Biochemist: The target is fumarate hydratase from Erwinia, possibly just one domain of it, and the binder is a nanobody.

Target sequence: MNVPDKDSEYPSDICAVVGRAVAQLISTNEAINKHSVLLVLHEHSEQTNDEALKSVYLLAFRAILERFH

Starting nanobody: EVQLVESGGGLVQPGGSLRLSCAASGFSFGTMKIIGWVRRAPGKGEELVARILPLSGITSYADSVKGRFTISADISKNTAYLQMNSLRVEDTAVYYCAKIRRWFSDSVSAVSYWGQGTLVTVSS

A model of the two together, with the target as the first chain:
Amino acid sequence: MNVPDKDSEYPSDICAVVGRAVAQLISTNEAINKHSVLLVLHEHSEQTNDEALKSVYLLAFRAILERFH
Amino acid sequence: EVQLVESGGGLVQPGGSLRLSCAASGFSFGTMKIIGWVRRAPGKGEELVARILPLSGITSYADSVKGRFTISADISKNTAYLQMNSLRVEDTAVYYCAKIRRWFSDSVSAVSYWGQGTLVTVSS
């Protein structure tokens, strides 16, 4: 998995990782909400050794945390 | 290197309270890491009692302790706590702080690092 470099704005990479988290929740018939998305982002981040991708997951995690209650 | 140092165990009467602490090093609570408490009672297996994702504050509890135990975390001190209220004799166990890899597993196989354990004895 290649993540665009740090100069890229985070919307497209962030949308991709959030989209994959939501897709997993749909495929497992799980509720989609702030907590479930955050937990799946954590799970996906732990499945990779790519530090650039882990940074994208952290940014996505913080974006969700800040934007939803 | 990941280290987890528990404290706060001891002898307490039924109905009493204890607060366990777990000082963590080798990783930061300011990231997407999970920490929790596992207990091991005589003649019983390991039980994941509580877990928290400190960055978000998301928590989960075993049914056996729900309403009586509260897990919390202080990100600035990199320390987790387990407040144990309304203690019962069956809560007697060695309590281990644990770094957990996966939220969606209640199995202790998801634990990546264990602390040394602190003994909690609930007895008259």

What does the site look like?

Structural biologist: It is helical, with the target's Leu38, Leu39, Tyr57, Leu58 and Phe61 offering hydrophobic surface alongside His35, His42, Glu43, Glu46 and Arg62. Nothing here comes from an assay; all structures and effects on binding are model predictions. Numbering runs sequentially along each chain, without an antibody scheme. Every trial mutates the parent sequence, meaning the best nanobody so far.

Biochemist: Ile58 in CDR2 rests against target His35, Leu38 and Leu39. Does the nanobody bind better with Ile58Val?

Structural biologist: No, it is predicted to bind worse. There is no reliable pose to inspect, but valine is one carbon smaller and may cover that patch less fully.

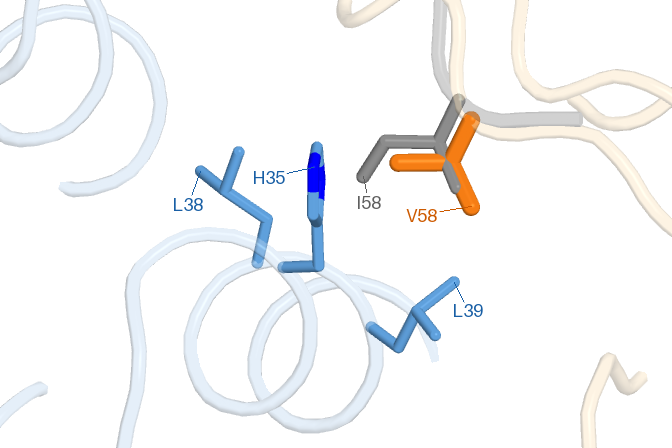
Ile58Val, with the old side chain gray, the new one orange, and target His35, Leu38 and Leu39 blue. Only one of the repeated predictions is pictured each time, with dashes for its possible hydrogen bonds; only those that persist from model to model count as bonds in the text.

Biochemist: Leu53 touches target His42 and Phe61. In CDR3, Trp103 touches target Leu39, and Phe104 meets Leu39 and Glu43. Does Leu53Ile + Trp103Tyr + Phe104Met outperform the parent sequence?

Structural biologist: No, it underperforms in the prediction. Its placement is uncertain, and the three mutations cannot be judged separately.

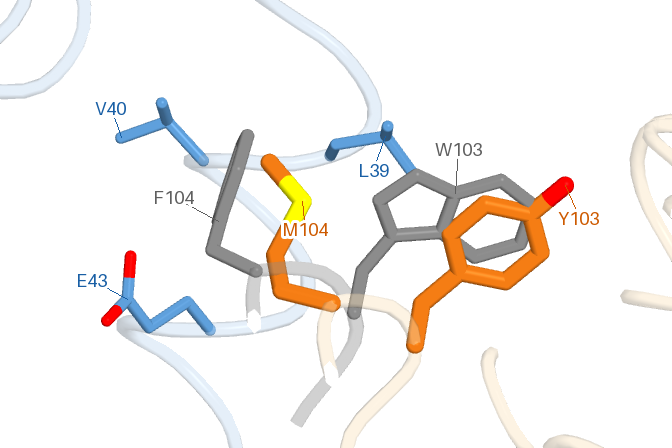
Trp103Tyr and Phe104Met near target Leu39, Val40 and Glu43.

Biochemist: Does Trp103Ile alone, at that contact with target Leu39, lose or gain affinity?

Structural biologist: It loses predicted affinity, and no dependable pose emerges. Isoleucine is hydrophobic too, so the size or shape of tryptophan's ring may matter.

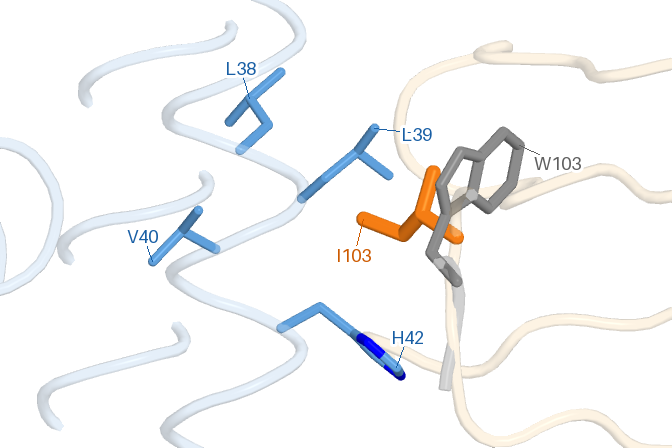
Trp103Ile, overlaid on the parent's pose, with target Leu38, Leu39, Val40 and His42.

Biochemist: Ser56 in CDR2 lies against target Phe61. Is binding better with Ser56Ala?

Structural biologist: Yes, predicted binding is far better, and this becomes the parent sequence. Ala56 still touches Phe61, and shedding a hydroxyl probably suits that nonpolar ring. Elsewhere, Lys99 gains a salt bridge to target Glu46 and Arg102 reaches target Glu43, while target His42 loses its contact with Leu53 and its backbone hydrogen bond with Met32.

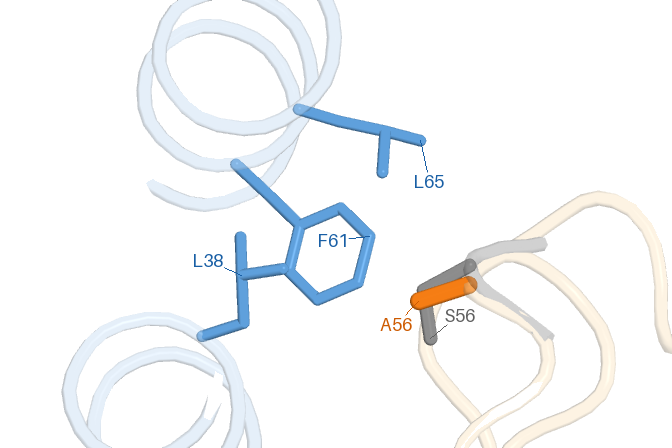
Ser56Ala beside target Leu38, Phe61 and Leu65.

Biochemist: Leu55 now touches target Phe61 and Arg62, and Arg102 has that Glu43 contact. Does Leu55Ile + Arg102Asp outperform the parent sequence?

Structural biologist: No, it is predicted to underperform badly, with no trustworthy pose. Aspartate might repel Glu43, or isoleucine's branching might fit poorly against Phe61.

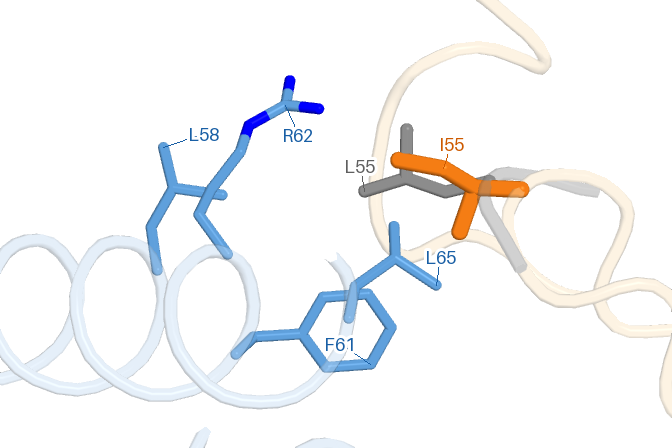
Leu55Ile among target Leu58, Phe61, Arg62 and Leu65.

Biochemist: Ile34 contacts target His42, Arg101 contacts target Glu46, and Phe104 spans target Glu30, Ser36, Leu39 and Val40. Does Ile34Leu + Arg101Ser + Phe104Asn lose or gain affinity?

Structural biologist: It loses affinity in the model. Leu34 keeps His42, but Ser101 only grazes the target and Asn104 makes no lasting contact. The Lys99 salt bridge and Arg102 contact go, although Met32 regains its hydrogen bond. Reduced CDR3 packing is a plausible cause.

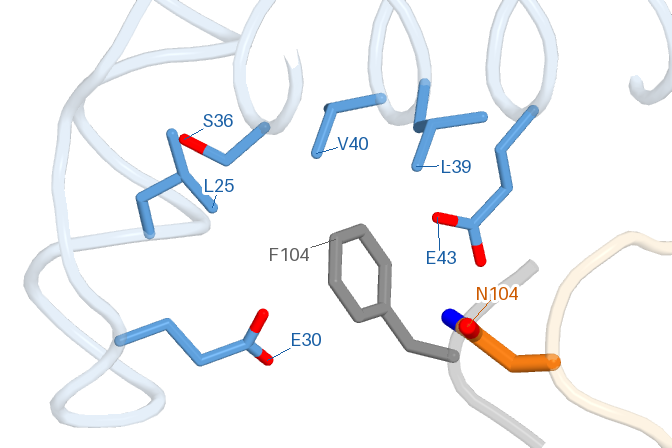
Phe104Asn with target Glu30, Ser36, Leu39 and Val40.

Biochemist: Leu55, Arg101 and Phe104 have the contacts just described. Does the nanobody bind better with Leu55Trp + Arg101Asn + Phe104Met?

Structural biologist: No, predicted binding is far worse. Tryptophan could crowd target Phe61, but without a credible pose that is conjecture.

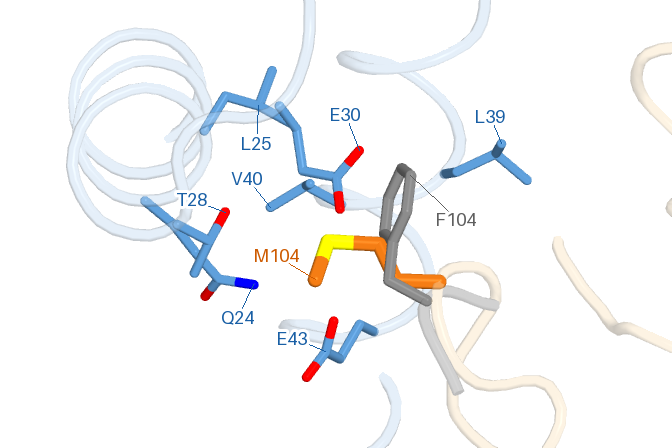
Phe104Met, overlaid on the parent's pose, near target Glu30, Leu39, Val40 and Glu43.

Biochemist: In CDR1, Met32 sits among target His42, Tyr57, Leu58 and Phe61, and Ile34 also touches His42. Does Met32Ile + Ile34Val outperform the parent sequence?

Structural biologist: Yes, it is predicted to bind better, and both mutations carry forward. They keep the same partners, while Trp103 and Phe104 gain backbone hydrogen bonds to target Glu43, which Phe104 also leans against. The more compact pair may let the loops settle better, though neither can be credited alone.

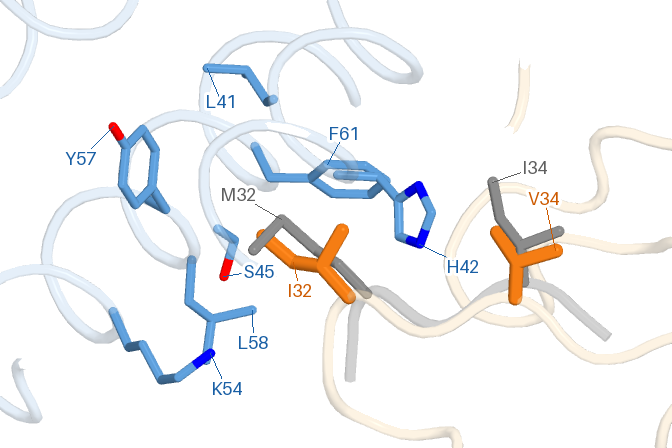
Met32Ile and Ile34Val with target His42, Tyr57, Leu58 and Phe61.

Biochemist: Lys33 forms a salt bridge with target Glu46 but lies near the target's positive Lys54. Ile58 still covers target His35, Leu38 and Leu39. Does Lys33Tyr + Ile58Met lose or gain affinity?

Structural biologist: It loses a great deal of predicted affinity. Tyr33 touches Glu46 without pairing charges, and Met58 keeps the same neighbors. Ile32 trades packing against target His42 and Leu58 for a Ser45 contact and a backbone hydrogen bond to His42, while Ile100 loses its own backbone bond to His42. That rearrangement may be the cost.

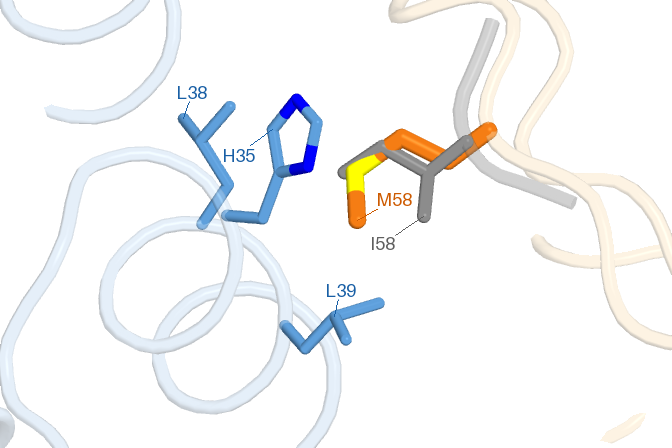
Ile58Met beside target His35, Leu38 and Leu39.

Biochemist: Trp103 rests on target Leu39, its backbone bonded to Glu43. Is binding better with Trp103Val?

Structural biologist: No, it is computed to be far worse. Val103 still reaches Leu39, but both backbone bonds to Glu43 disappear, along with Phe104's packing there. As with isoleucine, a small branched side chain seems a poor substitute for the broad indole.

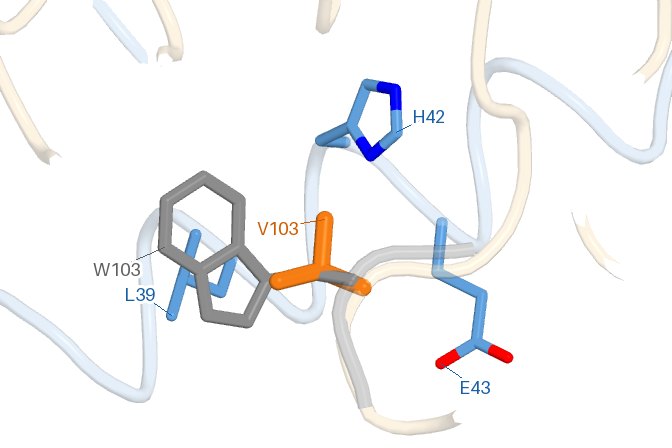
Trp103Val with target Leu39, His42 and Glu43.

Biochemist: Take Lys33 by target Glu46, Ile58 by target His35 and the leucines, and Trp103 on target Leu39. Does Lys33His + Ile58His + Trp103Phe outperform the parent sequence?

Structural biologist: No, its predicted binding falls far short. His33 hardly reaches the target. His58 keeps its neighbors and adds a hydrogen bond to His35, and Phe103 keeps Leu39, but nanobody positions 103 and 104 let go of target Glu43. One new bond apparently cannot offset the other changes, which include placing a polar ring against leucines.

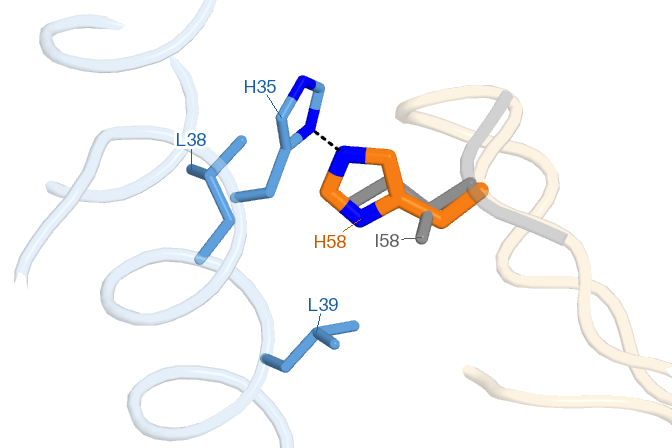
Ile58His beside target His35, Leu38 and Leu39.

Biochemist: Lys99 in CDR3 also forms a salt bridge with target Glu46. Does Lys99Glu lose or gain affinity?

Structural biologist: Neither; predicted affinity is about the same, and the parent sequence stays. Glu99 puts a negative charge near Glu46, so the contacts don't explain the tolerance. Perhaps water screens these charges.

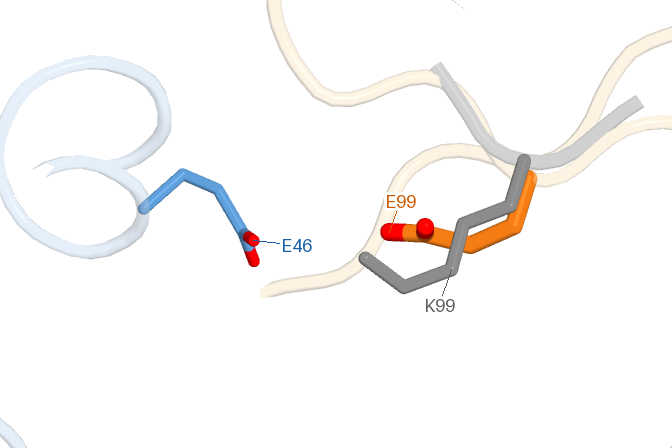
Lys99Glu near target Glu46.

Biochemist: Lys33 remains near target Glu46 and Lys54, while the nanobody's Pro54 and Ala110 make no consistent target contact. Is binding better with Lys33Ala + Pro54Val + Ala110Gly?

Structural biologist: Yes, it is predicted to be better, and all three join the parent sequence. Ala33 only brushes target His42, and Val54 and Gly110 still lack steady contacts. Leu53 gains target Leu38 and Leu39, while Ile58 loses Leu39 and both backbone bonds to target Glu43 go, so those bonds seem dispensable. Less repulsion from target Lys54, or a CDR2 freed of proline, could explain the gain.

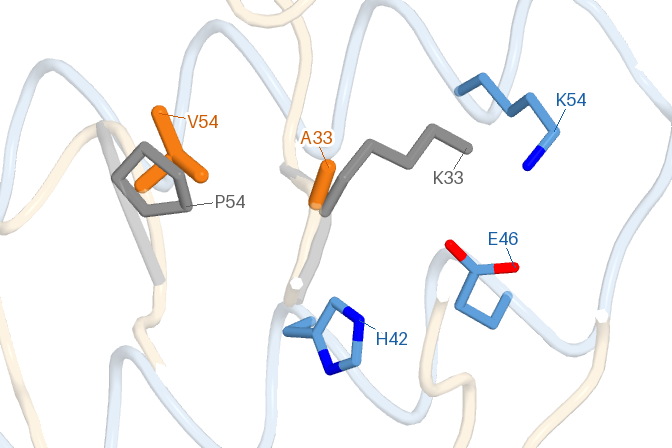
Lys33Ala and Pro54Val with target His42, Glu46 and Lys54.

Biochemist: Ile32 contacts target His42, Tyr57, Leu58 and Phe61, Val34 shares His42, and Arg101 meets target Glu46. Does Ile32Phe + Val34Leu + Arg101Ala outperform the parent sequence?

Structural biologist: No, it underperforms by a wide predicted margin. All three keep their partners, Phe32 adds target Ser45, and Ile58 and Phe104 gain contacts. However, Ala56 leaves target Phe61 and Ile100 loses its backbone bond to His42. Bulkier CDR1 residues may shift the neighboring loops.

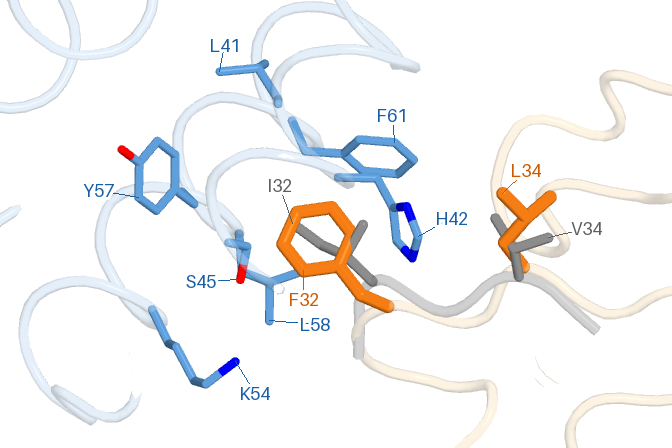
Ile32Phe and Val34Leu among target His42, Ser45, Tyr57, Leu58 and Phe61.

Biochemist: With Arg101 against target Glu46 and Trp103 against target Leu39, does Arg101Tyr + Trp103Met lose or gain affinity?

Structural biologist: It is expected to lose affinity. Both replacements keep the same partners, so the contacts offer no explanation.

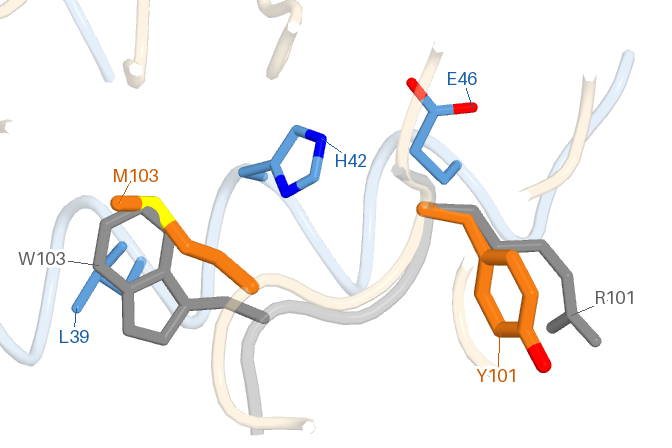
Arg101Tyr and Trp103Met with target Leu39, His42 and Glu46.

Biochemist: Leu53 now touches target Leu38, Leu39, His42 and Phe61, with Ile32 and Arg101 placed as before. Is binding better with Ile32Leu + Leu53Tyr + Arg101Gly?

Structural biologist: No, it is modelled as far worse. Tyr53 adds a hydrogen bond to the backbone of target Leu38, but Leu32 misses target Leu58, Gly101 scarcely touches the target, and Gly30 loses its backbone bond to target Arg62. Those losses may outweigh the gain.

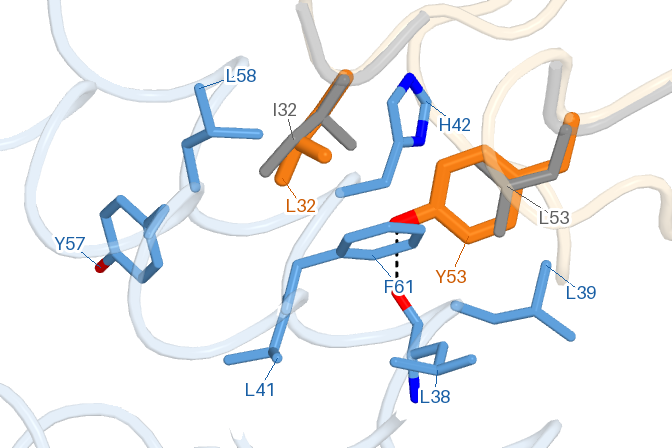
Ile32Leu and Leu53Tyr with target Leu38, His42, Leu58 and Phe61.

Biochemist: Ile32 and Leu55 share target Phe61, and Ile100's backbone bonds to target His42. Does Ile32Phe + Leu55Ser + Ile100Tyr outperform the parent sequence?

Structural biologist: No, it is predicted to underperform severely, and its pose is unresolved. Two added rings might crowd the interface, while serine offers Phe61 little nonpolar surface.

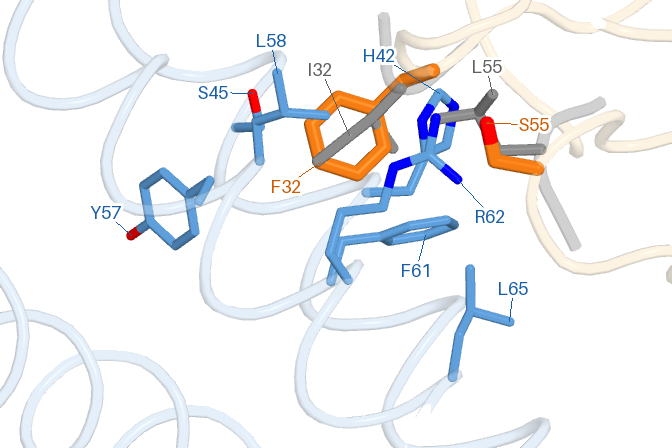
Ile32Phe and Leu55Ser near target His42, Tyr57, Phe61 and Arg62.

Biochemist: Which design ranks best overall?

Structural biologist: The one carrying Met32Ile + Lys33Ala + Ile34Val + Pro54Val + Ser56Ala + Ala110Gly. It is predicted to bind far better than the start, with a confidently modelled interface.

Its sequence: EVQLVESGGGLVQPGGSLRLSCAASGFSFGTIAVIGWVRRAPGKGEELVARILVLAGITSYADSVKGRFTISADISKNTAYLQMNSLRVEDTAVYYCAKIRRWFSDSVSGVSYWGQGTLVTVSS

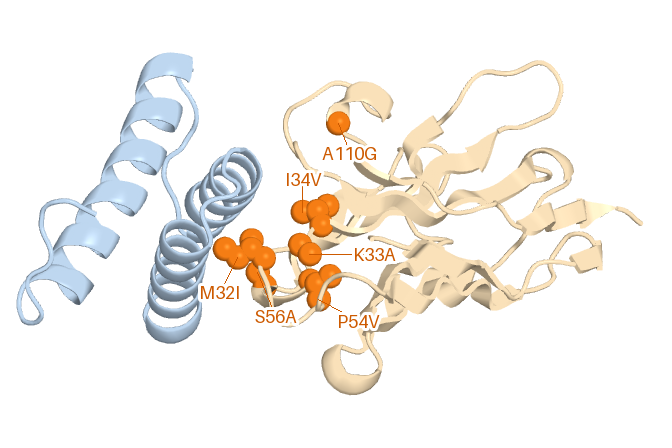
The whole complex, with the target pale blue, the nanobody pale orange, and side chains that differ from the start as orange spheres.

Biochemist: So what does this target want from a binder?

Structural biologist: The predictions favor nonpolar side chains of well-matched size. In CDR1, that means compact Ile32 and Val34 by target His42. In CDR2, Leu53, Leu55 and Ala56 gather around target Phe61, with Ile58 against target His35 and Leu38. Alanine at 56 is the only gain traced to a single mutation.

In CDR3, they favor large aromatics: Trp103 on target Leu39 and, less certainly, Phe104 on Leu39 and Val40. Arg101 and Arg102 lie against target Glu46 and Glu43, though neither is varied alone. Backbone hydrogen bonds link Gly30 to target Arg62 and Ile100 to target His42.

The predictions argue against shrinking Trp103 or Ile58, or restoring the hydroxyl at 56. Combined mutations also caution against aromatic bulk at nanobody positions 32, 33, 53 and 55. Salt bridges to target Glu46 appear optional, and an extra hydrogen bond seems a poor trade for a close hydrophobic fit.